# Fitting a nanobody to a Clp protease subunit

The surface this nanobody covers combines hydrophobic side chains from helices, a loop with exposed backbone, and several charged residues. It belongs to the ATP-dependent Clp protease proteolytic subunit from Alphaproteobacteria.

Target sequence: MTLYMKLGGREAIMQAMPHLKARLEQDPCFDVSSFLPEFEHSDDLTEFLIFLAGGAPIYDGKPVSDLLAPICTCNSIYERFVDHLVAVIFNGAPAPGDEADLRDLMDRLRPHVLARKPVARARDYSIQPEAVCI

Starting nanobody: QVQLQESGGGLVQAGGSLRLSCAASGSTDNIEQNGWYRQAPGKEREFVAGIYGDVIEQYADSVKGRFTISRDNDTVYLQMNSLKPEDTAVYYCAAHTPVDRGSSQSLDYWGQGTQVTVSS

Predicted complex (target, then binder):
Amino acid sequence: MTLYMKLGGREAIMQAMPHLKARLEQDPCFDVSSFLPEFEHSDDLTEFLIFLAGGAPIYDGKPVSDLLAPICTCNSIYERFVDHLVAVIFNGAPAPGDEADLRDLMDRLRPHVLARKPVARARDYSIQPEAVCI
Amino acid sequence: QVQLQESGGGLVQAGGSLRLSCAASGSTDNIEQNGWYRQAPGKEREFVAGIYGDVIEQYADSVKGRFTISRDNDTVYLQMNSLKPEDTAVYYCAAHTPVDRGSSQSLDYWGQGTQVTVSS
Repeated sequence: MTLYMKLGGREAIMQAMPHLKARLEQDPCFDVSSFLPEFEHSDDLTEFLIFLAGGAPIYDGKPVSDLLAPICTCNSIYERFVDHLVAVIFNGAPAPGDEADLRDLMDRLRPHVLARKPVARARDYSIQPEAVCI
Repeated sequence: QVQLQESGGGLVQAGGSLRLSCAASGSTDNIEQNGWYRQAPGKEREFVAGIYGDVIEQYADSVKGRFTISRDNDTVYLQMNSLKPEDTAVYYCAAHTPVDRGSSQSLDYWGQGTQVTVSS
């Protein structure tokens, strides 16, 4: 059984996206201008999550590094983004193996995303103490 | 403006192994996703394996645990182990790339195919 089926398929992933957006809007560590276009003008993040979970063999949207690098500027912000995603993507409490599978997939993506530095930011949060975004 | 060339096909006995290669040339910088597909006579082309960003692999259920996709620079590999007569097909490599960076539109490129024949 794929992670996609365990999440509740396409409809469940689509229904989680407004909740993810709301969590990012309420978290002062995230810049609204960095993620709002991907929620308002594109389905690419939704389609990428469907692909990542095993719901499609092909993802043909914009490269995931272009989606996530503006949002996730350093390791601590990346981890915080994954925490928000985990909080919304499961219906109810996740099975321990299912959460671990999603976190493992996101961990494999991390170097692919963080190797691309965002052009629009003047400072990297990796210079600041880890607690700056708490 | 991407050209794909498969190699490594051939005849092998059931239980044997083959390693297919797919070399990409041309404008390869924007290739984020590669795949292997196969077509047996009288059947539709079917997905076998895919790789995204050199890190996320996906497999058809019929080949899980037996086949491994990998990518090294502009070459994509398919290691095929424990081959069965049902794996007999022409194998095609594919590249899926956005029209430009930042675009949701994409182009598909296909190789010419390499024959894999598994004898019982």

All structures here are predicted, and binding outcomes are computed from them rather than measured. Each step makes swaps in the parent sequence, the best design so far. Numbering is sequential along each chain, with no antibody scheme, and residues are the binder's unless marked as the target's.

## Around target F51 and the neighboring loop

Q33 hydrogen-bonds to the backbone of target P57 and Y59, V55 grazes target R108 and L109, and Q58 bonds to the backbone of target F51. What follows from Q to V at position 33, V to D at position 55 and Q to S at position 58? Predicted affinity falls sharply, and no reliable pose emerges. Losing the glutamines' hydrogen bonds may contribute.

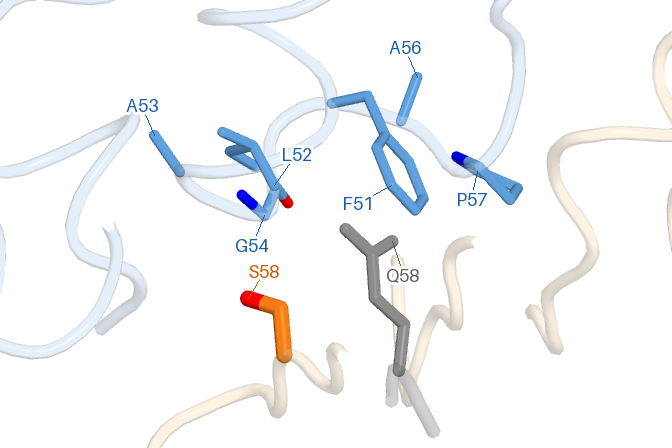
Q to S at position 58 near target F51 and P57, with the old side chain gray, the new one orange and target residues blue. Here and below, any dashes link polar atoms that lie close in one sampled model; the discussion ignores those that don't recur across predictions.

R101 forms a salt bridge with target D66. What if Q to S at position 58 comes with R to N at position 101 instead? Computed binding goes far down, leaving the nanobody's placement uncertain. Serine may be too short to reach the backbone, and asparagine cannot form a salt bridge.

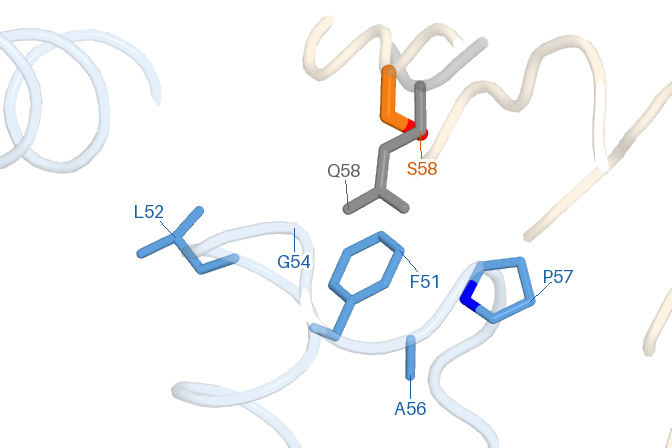
Q to S at position 58, beside target F51, L52 and P57.

Y52 nestles among target F48, F51, Y59 and V64, hydrogen-bonding to the last one's backbone. How does Y to S at position 52 fare alone? It is predicted to be very harmful. There is no dependable pose to inspect, but a small polar residue probably leaves this hydrophobic site unfilled.

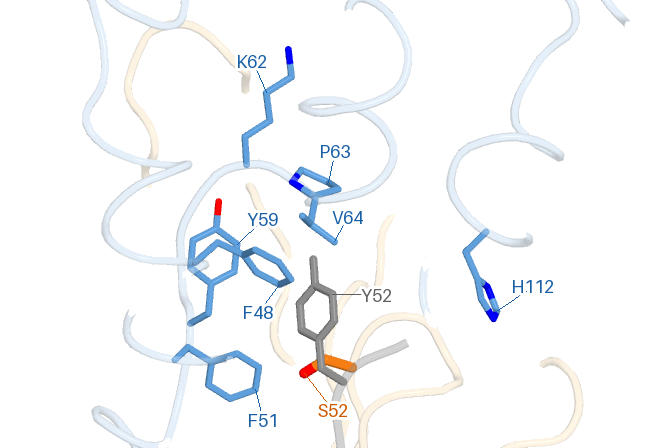
Y to S at position 52, among target F48, F51, Y59 and V64.

Threonine has one more methyl group than serine, so what about Y to T at position 52? Again a much weaker binder is expected, with no settled pose. Threonine too seems too small and polar.

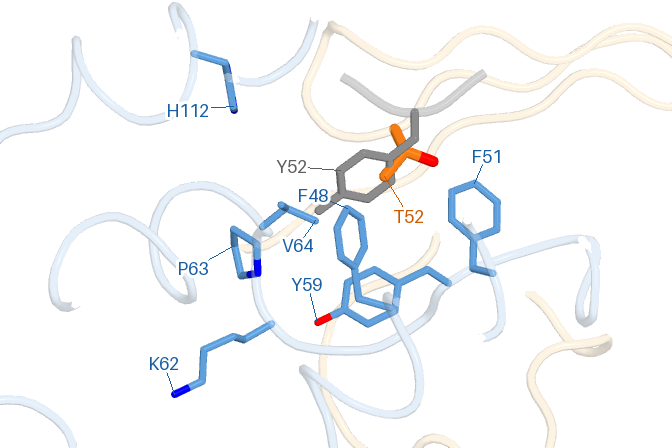
Y to T at position 52, among target F48, F51, Y59 and V64.

E32 rests on target P63 and hydrogen-bonds to target H112. What happens with E to G at position 32, while the two backbone-binding glutamines change, Q to W at position 33 and Q to Y at position 58? The trio is predicted to destabilize the complex greatly. Three hydrogen-bonding side chains are replaced at once, and without a trustworthy pose the cause stays open.

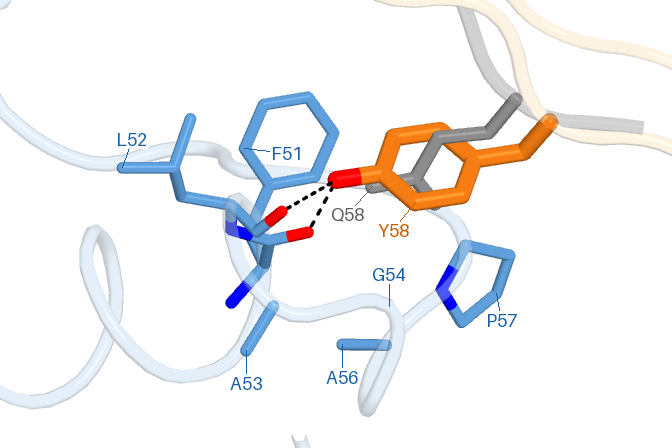
Q to Y at position 58, beside target F51 and P57.

Like V55, S104 makes only glancing contact, in its case with target D44 and D60 to K62. How does Q to Y at position 58 do alongside V to Y at position 55 and S to N at position 104? Predicted affinity falls. Y55 lies against target L109 and H112, Y58 moves its hydrogen bond to the backbone of target P57, and N104 finds no steady partner. E32 loses its bond to target H112, so the additions may not repay what they displace.

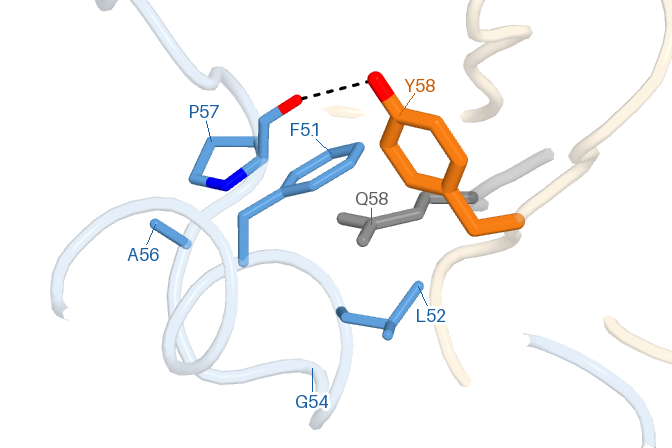
Q to Y at position 58, with target F51, A56 and P57.

Returning to the tyrosine's hydrophobic site, what does a larger ring do, Y to W at position 52? Computed binding goes down. W52 keeps target F51 and V64 and reaches target L109 and H112, but gives up target F48, Y59 and the backbone bond. Shape appears to matter as well as size.

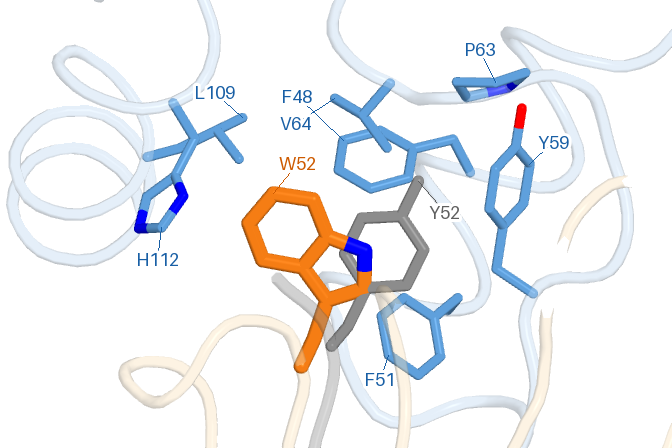
Y to W at position 52, among target F51, V64, L109 and H112.

I56 leans on target F51 and L52, near the backbone bond made by Q58. What comes of shortening both, I to V at position 56 and Q to N at position 58? This is expected to be a weaker binder. V56 retains only target F51 and N58 loses the hydrogen bond, suggesting that reach counts here.

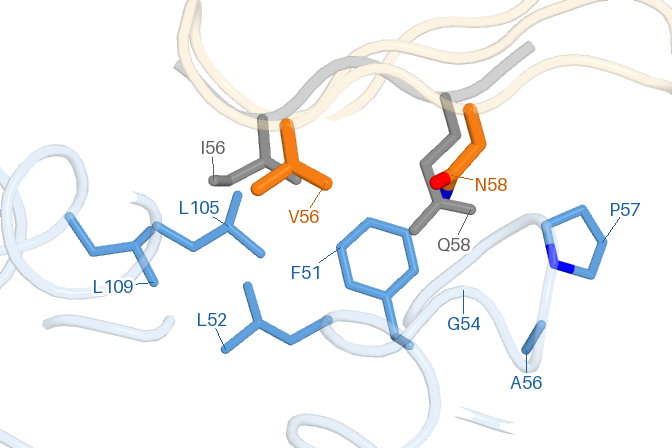
Q to N at position 58 and I to V at position 56, near target F51 and L52.

## Where CDR1 and CDR3 meet the target loop

H96 sits against target I58, while V55 and S104 only skim the surface. What is the effect of V to W at position 55, H to W at position 96 and S to N at position 104? Predicted affinity falls steeply, and the pose is unresolved. Two tryptophans might crowd the interface, though no contacts are available to confirm it.

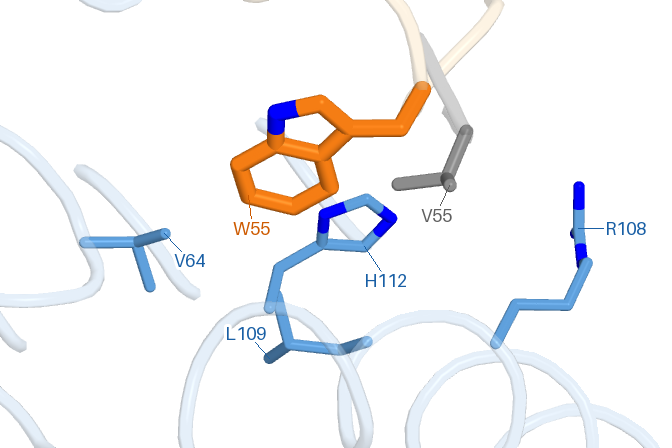
V to W at position 55, near target R108, L109 and H112.

What about reversing the charge beside target P63 and H112, with E to R at position 32? This single swap is predicted to be very harmful. R32 abandons both partners for the backbone of target G61, the nanobody shifts, and P98 leaves target P63. The glutamate probably helps hold the binder in register.

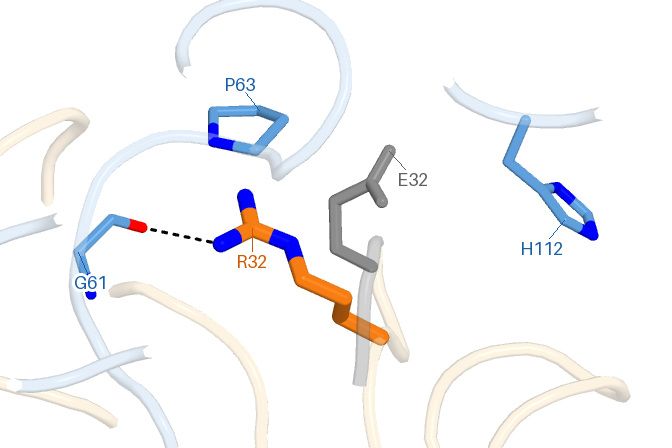
E to R at position 32, with target G61, P63 and H112.

E32 and P98 both contact target P63, and G102 brushes target K62 and D66. Where do E to Y at position 32, P to A at position 98 and G to R at position 102 lead? Computed binding goes down, so the starting design remains the parent sequence. Y32 and A98 scarcely reach target P63, and R102 has no lasting partner. Looser packing around that proline is a plausible cause.

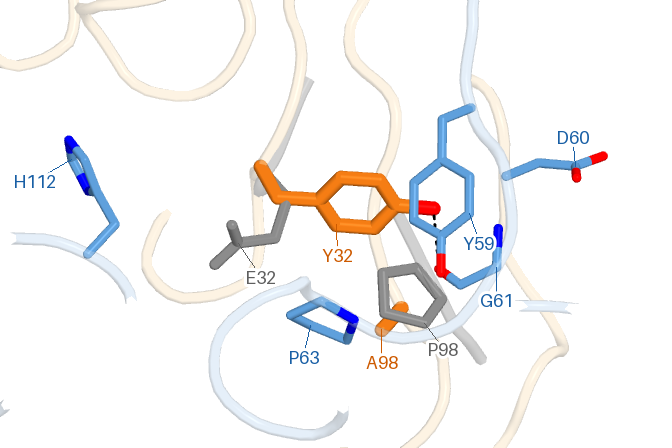
E to Y at position 32 and P to A at position 98, around target P63.

## Across CDR2 and CDR3

Q58 holds the backbone of target F51, S106 grazes target D60, and D108 makes no steady contact. How do Q to R at position 58, S to N at position 106 and D to T at position 108 fare? Predicted affinity rises, and this becomes the parent sequence. R58 bonds to the backbone of both target F51 and L52, N106 bonds to target D60 and G61, and T108 stays free. Longer hydrogen-bond donors likely suit these sites, though no swap is isolated.

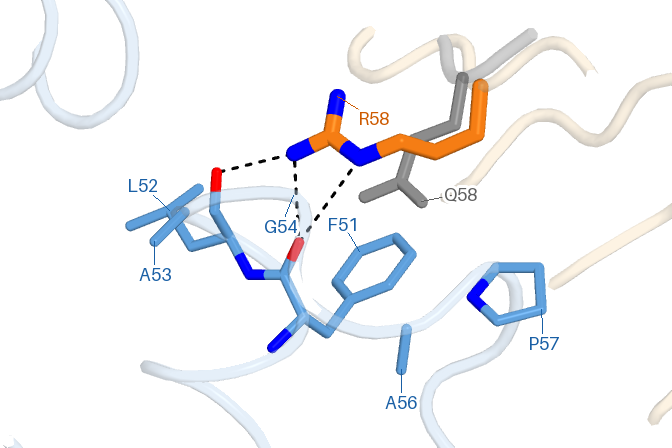
Q to R at position 58, beside target F51 and L52.

Y52 still bonds to the backbone of target V64, the G102 backbone now bonds to target D66, and S103 skims the target loop. What happens with Y to F at position 52, G to A at position 102 and S to T at position 103? A much weaker binder is expected. F52 touches target F51 and V64 but loses target Y59 and the hydrogen bond, while A102 and T103 make no steady contact. S104 and N106 each lose a bond too, so a disturbed CDR3 may share the blame.

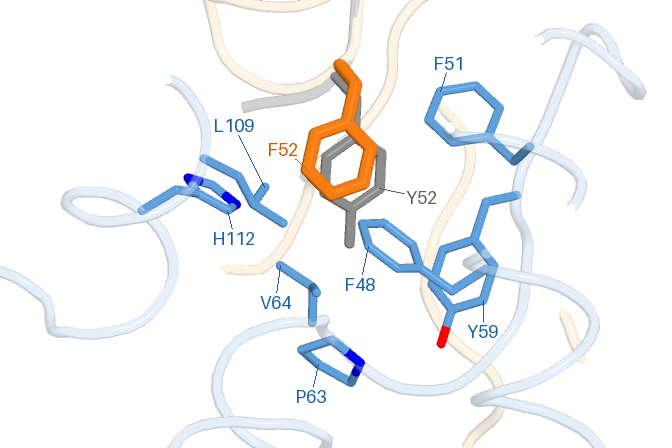
Y to F at position 52, among target F51, Y59 and V64.

In the parent sequence, R101 lies close to the like charge of target R116. What does R to N at position 101 do alone? Computed binding goes down sharply. N101 has no stable partner, and S104 loses its bond to target D44. These contacts hardly explain so large a drop, though attraction to target D66, seen in the starting model, may matter.

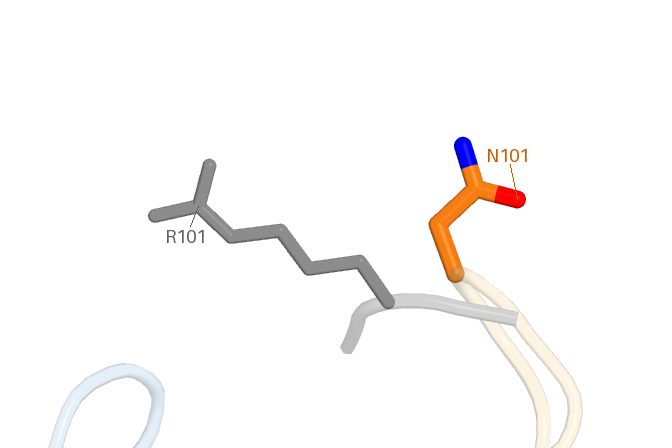
R to N at position 101, with the old binder laid onto the new pose and no target residue near enough to draw.

Y52 contacts target F51, Y59 and V64, while H96 now barely reaches target I58. What follows from Y to L at position 52 and H to R at position 96? The pair is predicted to stabilize the complex and is carried forward. The leucine keeps all those packing partners without the backbone bond, and R96 lies along target I58 and forms a salt bridge with target D60. Tyrosine's hydroxyl thus seems dispensable in this setting, though the gain could come from the arginine.

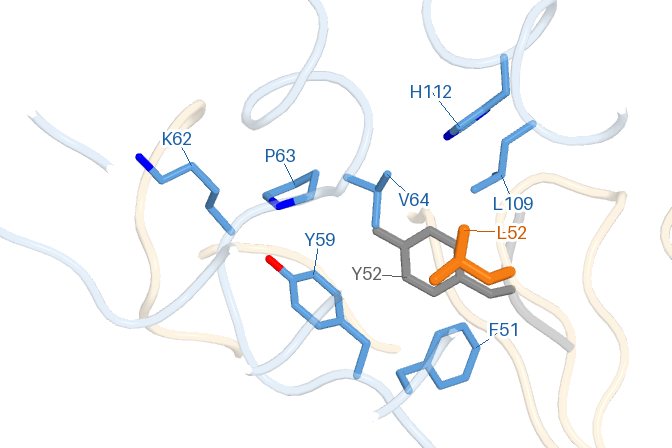
Y to L at position 52, among target F51, Y59 and V64.

## CDR2 against the target helices

I56 now touches target F51 and L109, and R58 bridges the backbone of target F51 and L52. How do I to V at position 56 and R to K at position 58 compare? Predicted affinity falls. V56 keeps its partners, but K58 bonds only to target F51. Arginine's broad guanidinium group probably spans neighboring carbonyls better than lysine's amine.

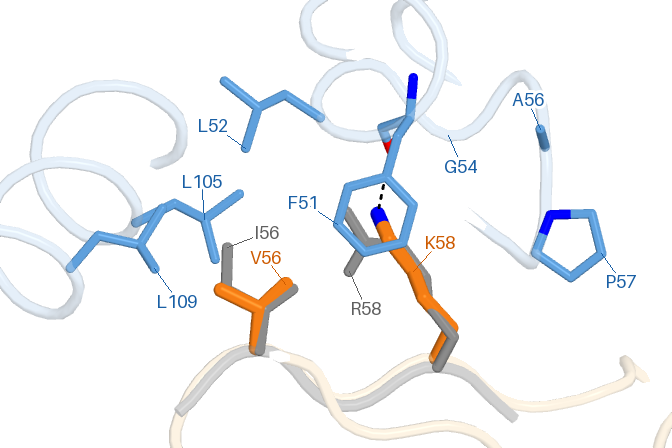
R to K at position 58 and I to V at position 56, near target F51, L52 and L109.

G53 makes only faint contact with target H112. What does G to L at position 53 bring? It is predicted to be helpful and joins the parent sequence. L53 settles against the histidine, and D54 hydrogen-bonds to it as E32 lets go. The new side chain likely covers surface that glycine cannot.

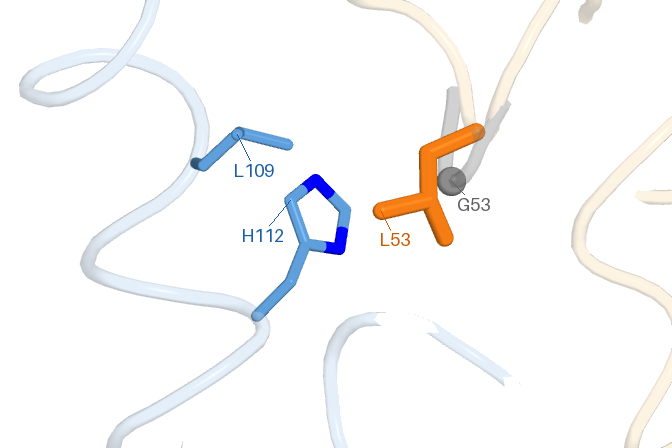
G to L at position 53, beside target L109 and H112.

V55 now rests on target R108 and L109, and S104 bonds to target D44. What about V to N at position 55 and S to N at position 104? Computed binding goes down, and neither swap is kept. N55 adds bonds to target R108 and H112 but leaves target L109, while N104 trades its hydrogen bond for contact with target G61 and K62. Either loss could outweigh the gains.

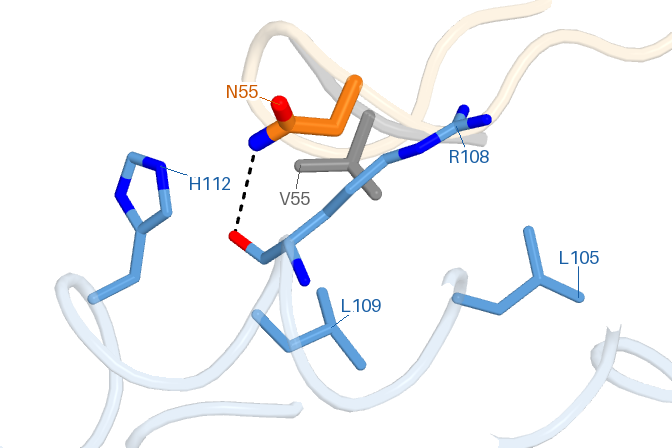
V to N at position 55, near target R108, L109 and H112.

## The whole interface

The best design carries L52, L53, R58, R96, N106 and T108, and is expected to be a far stronger binder than the start.

Its sequence: QVQLQESGGGLVQAGGSLRLSCAASGSTDNIEQNGWYRQAPGKEREFVAGILLDVIERYADSVKGRFTISRDNDTVYLQMNSLKPEDTAVYYCAARTPVDRGSSQNLTYWGQGTQVTVSS

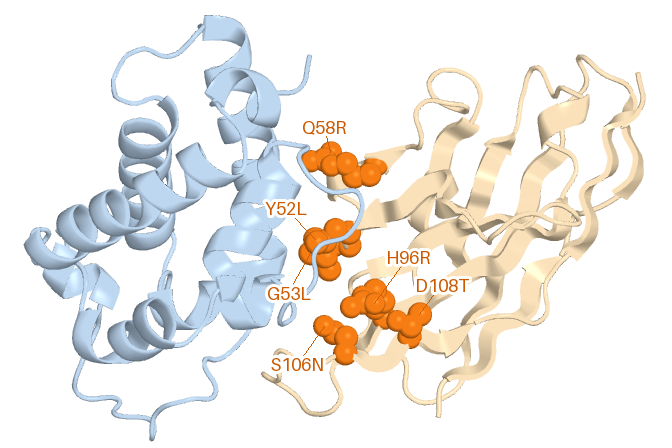
The final complex, with the target pale blue, the binder pale orange and side chains that differ from the start as orange spheres.

The predictions favor a hydrophobic center in CDR2: a residue at position 52 that meets target F51, Y59 and V64 together, as leucine or tyrosine does, and leucine at 53 against target H112. Around it they favor polar side chains with reach: R58, Q33 and N106 for exposed target backbone, R96 for target D60, R101 near target D66, and E32 beside target P63 and S65. Among the retained swaps, only L53 is tested alone.

They disfavor small polar residues or tryptophan at 52, arginine at 32 and asparagine at 101. Less directly, the combined steps argue against shortening the side chain at 58 or replacing G102 and S104.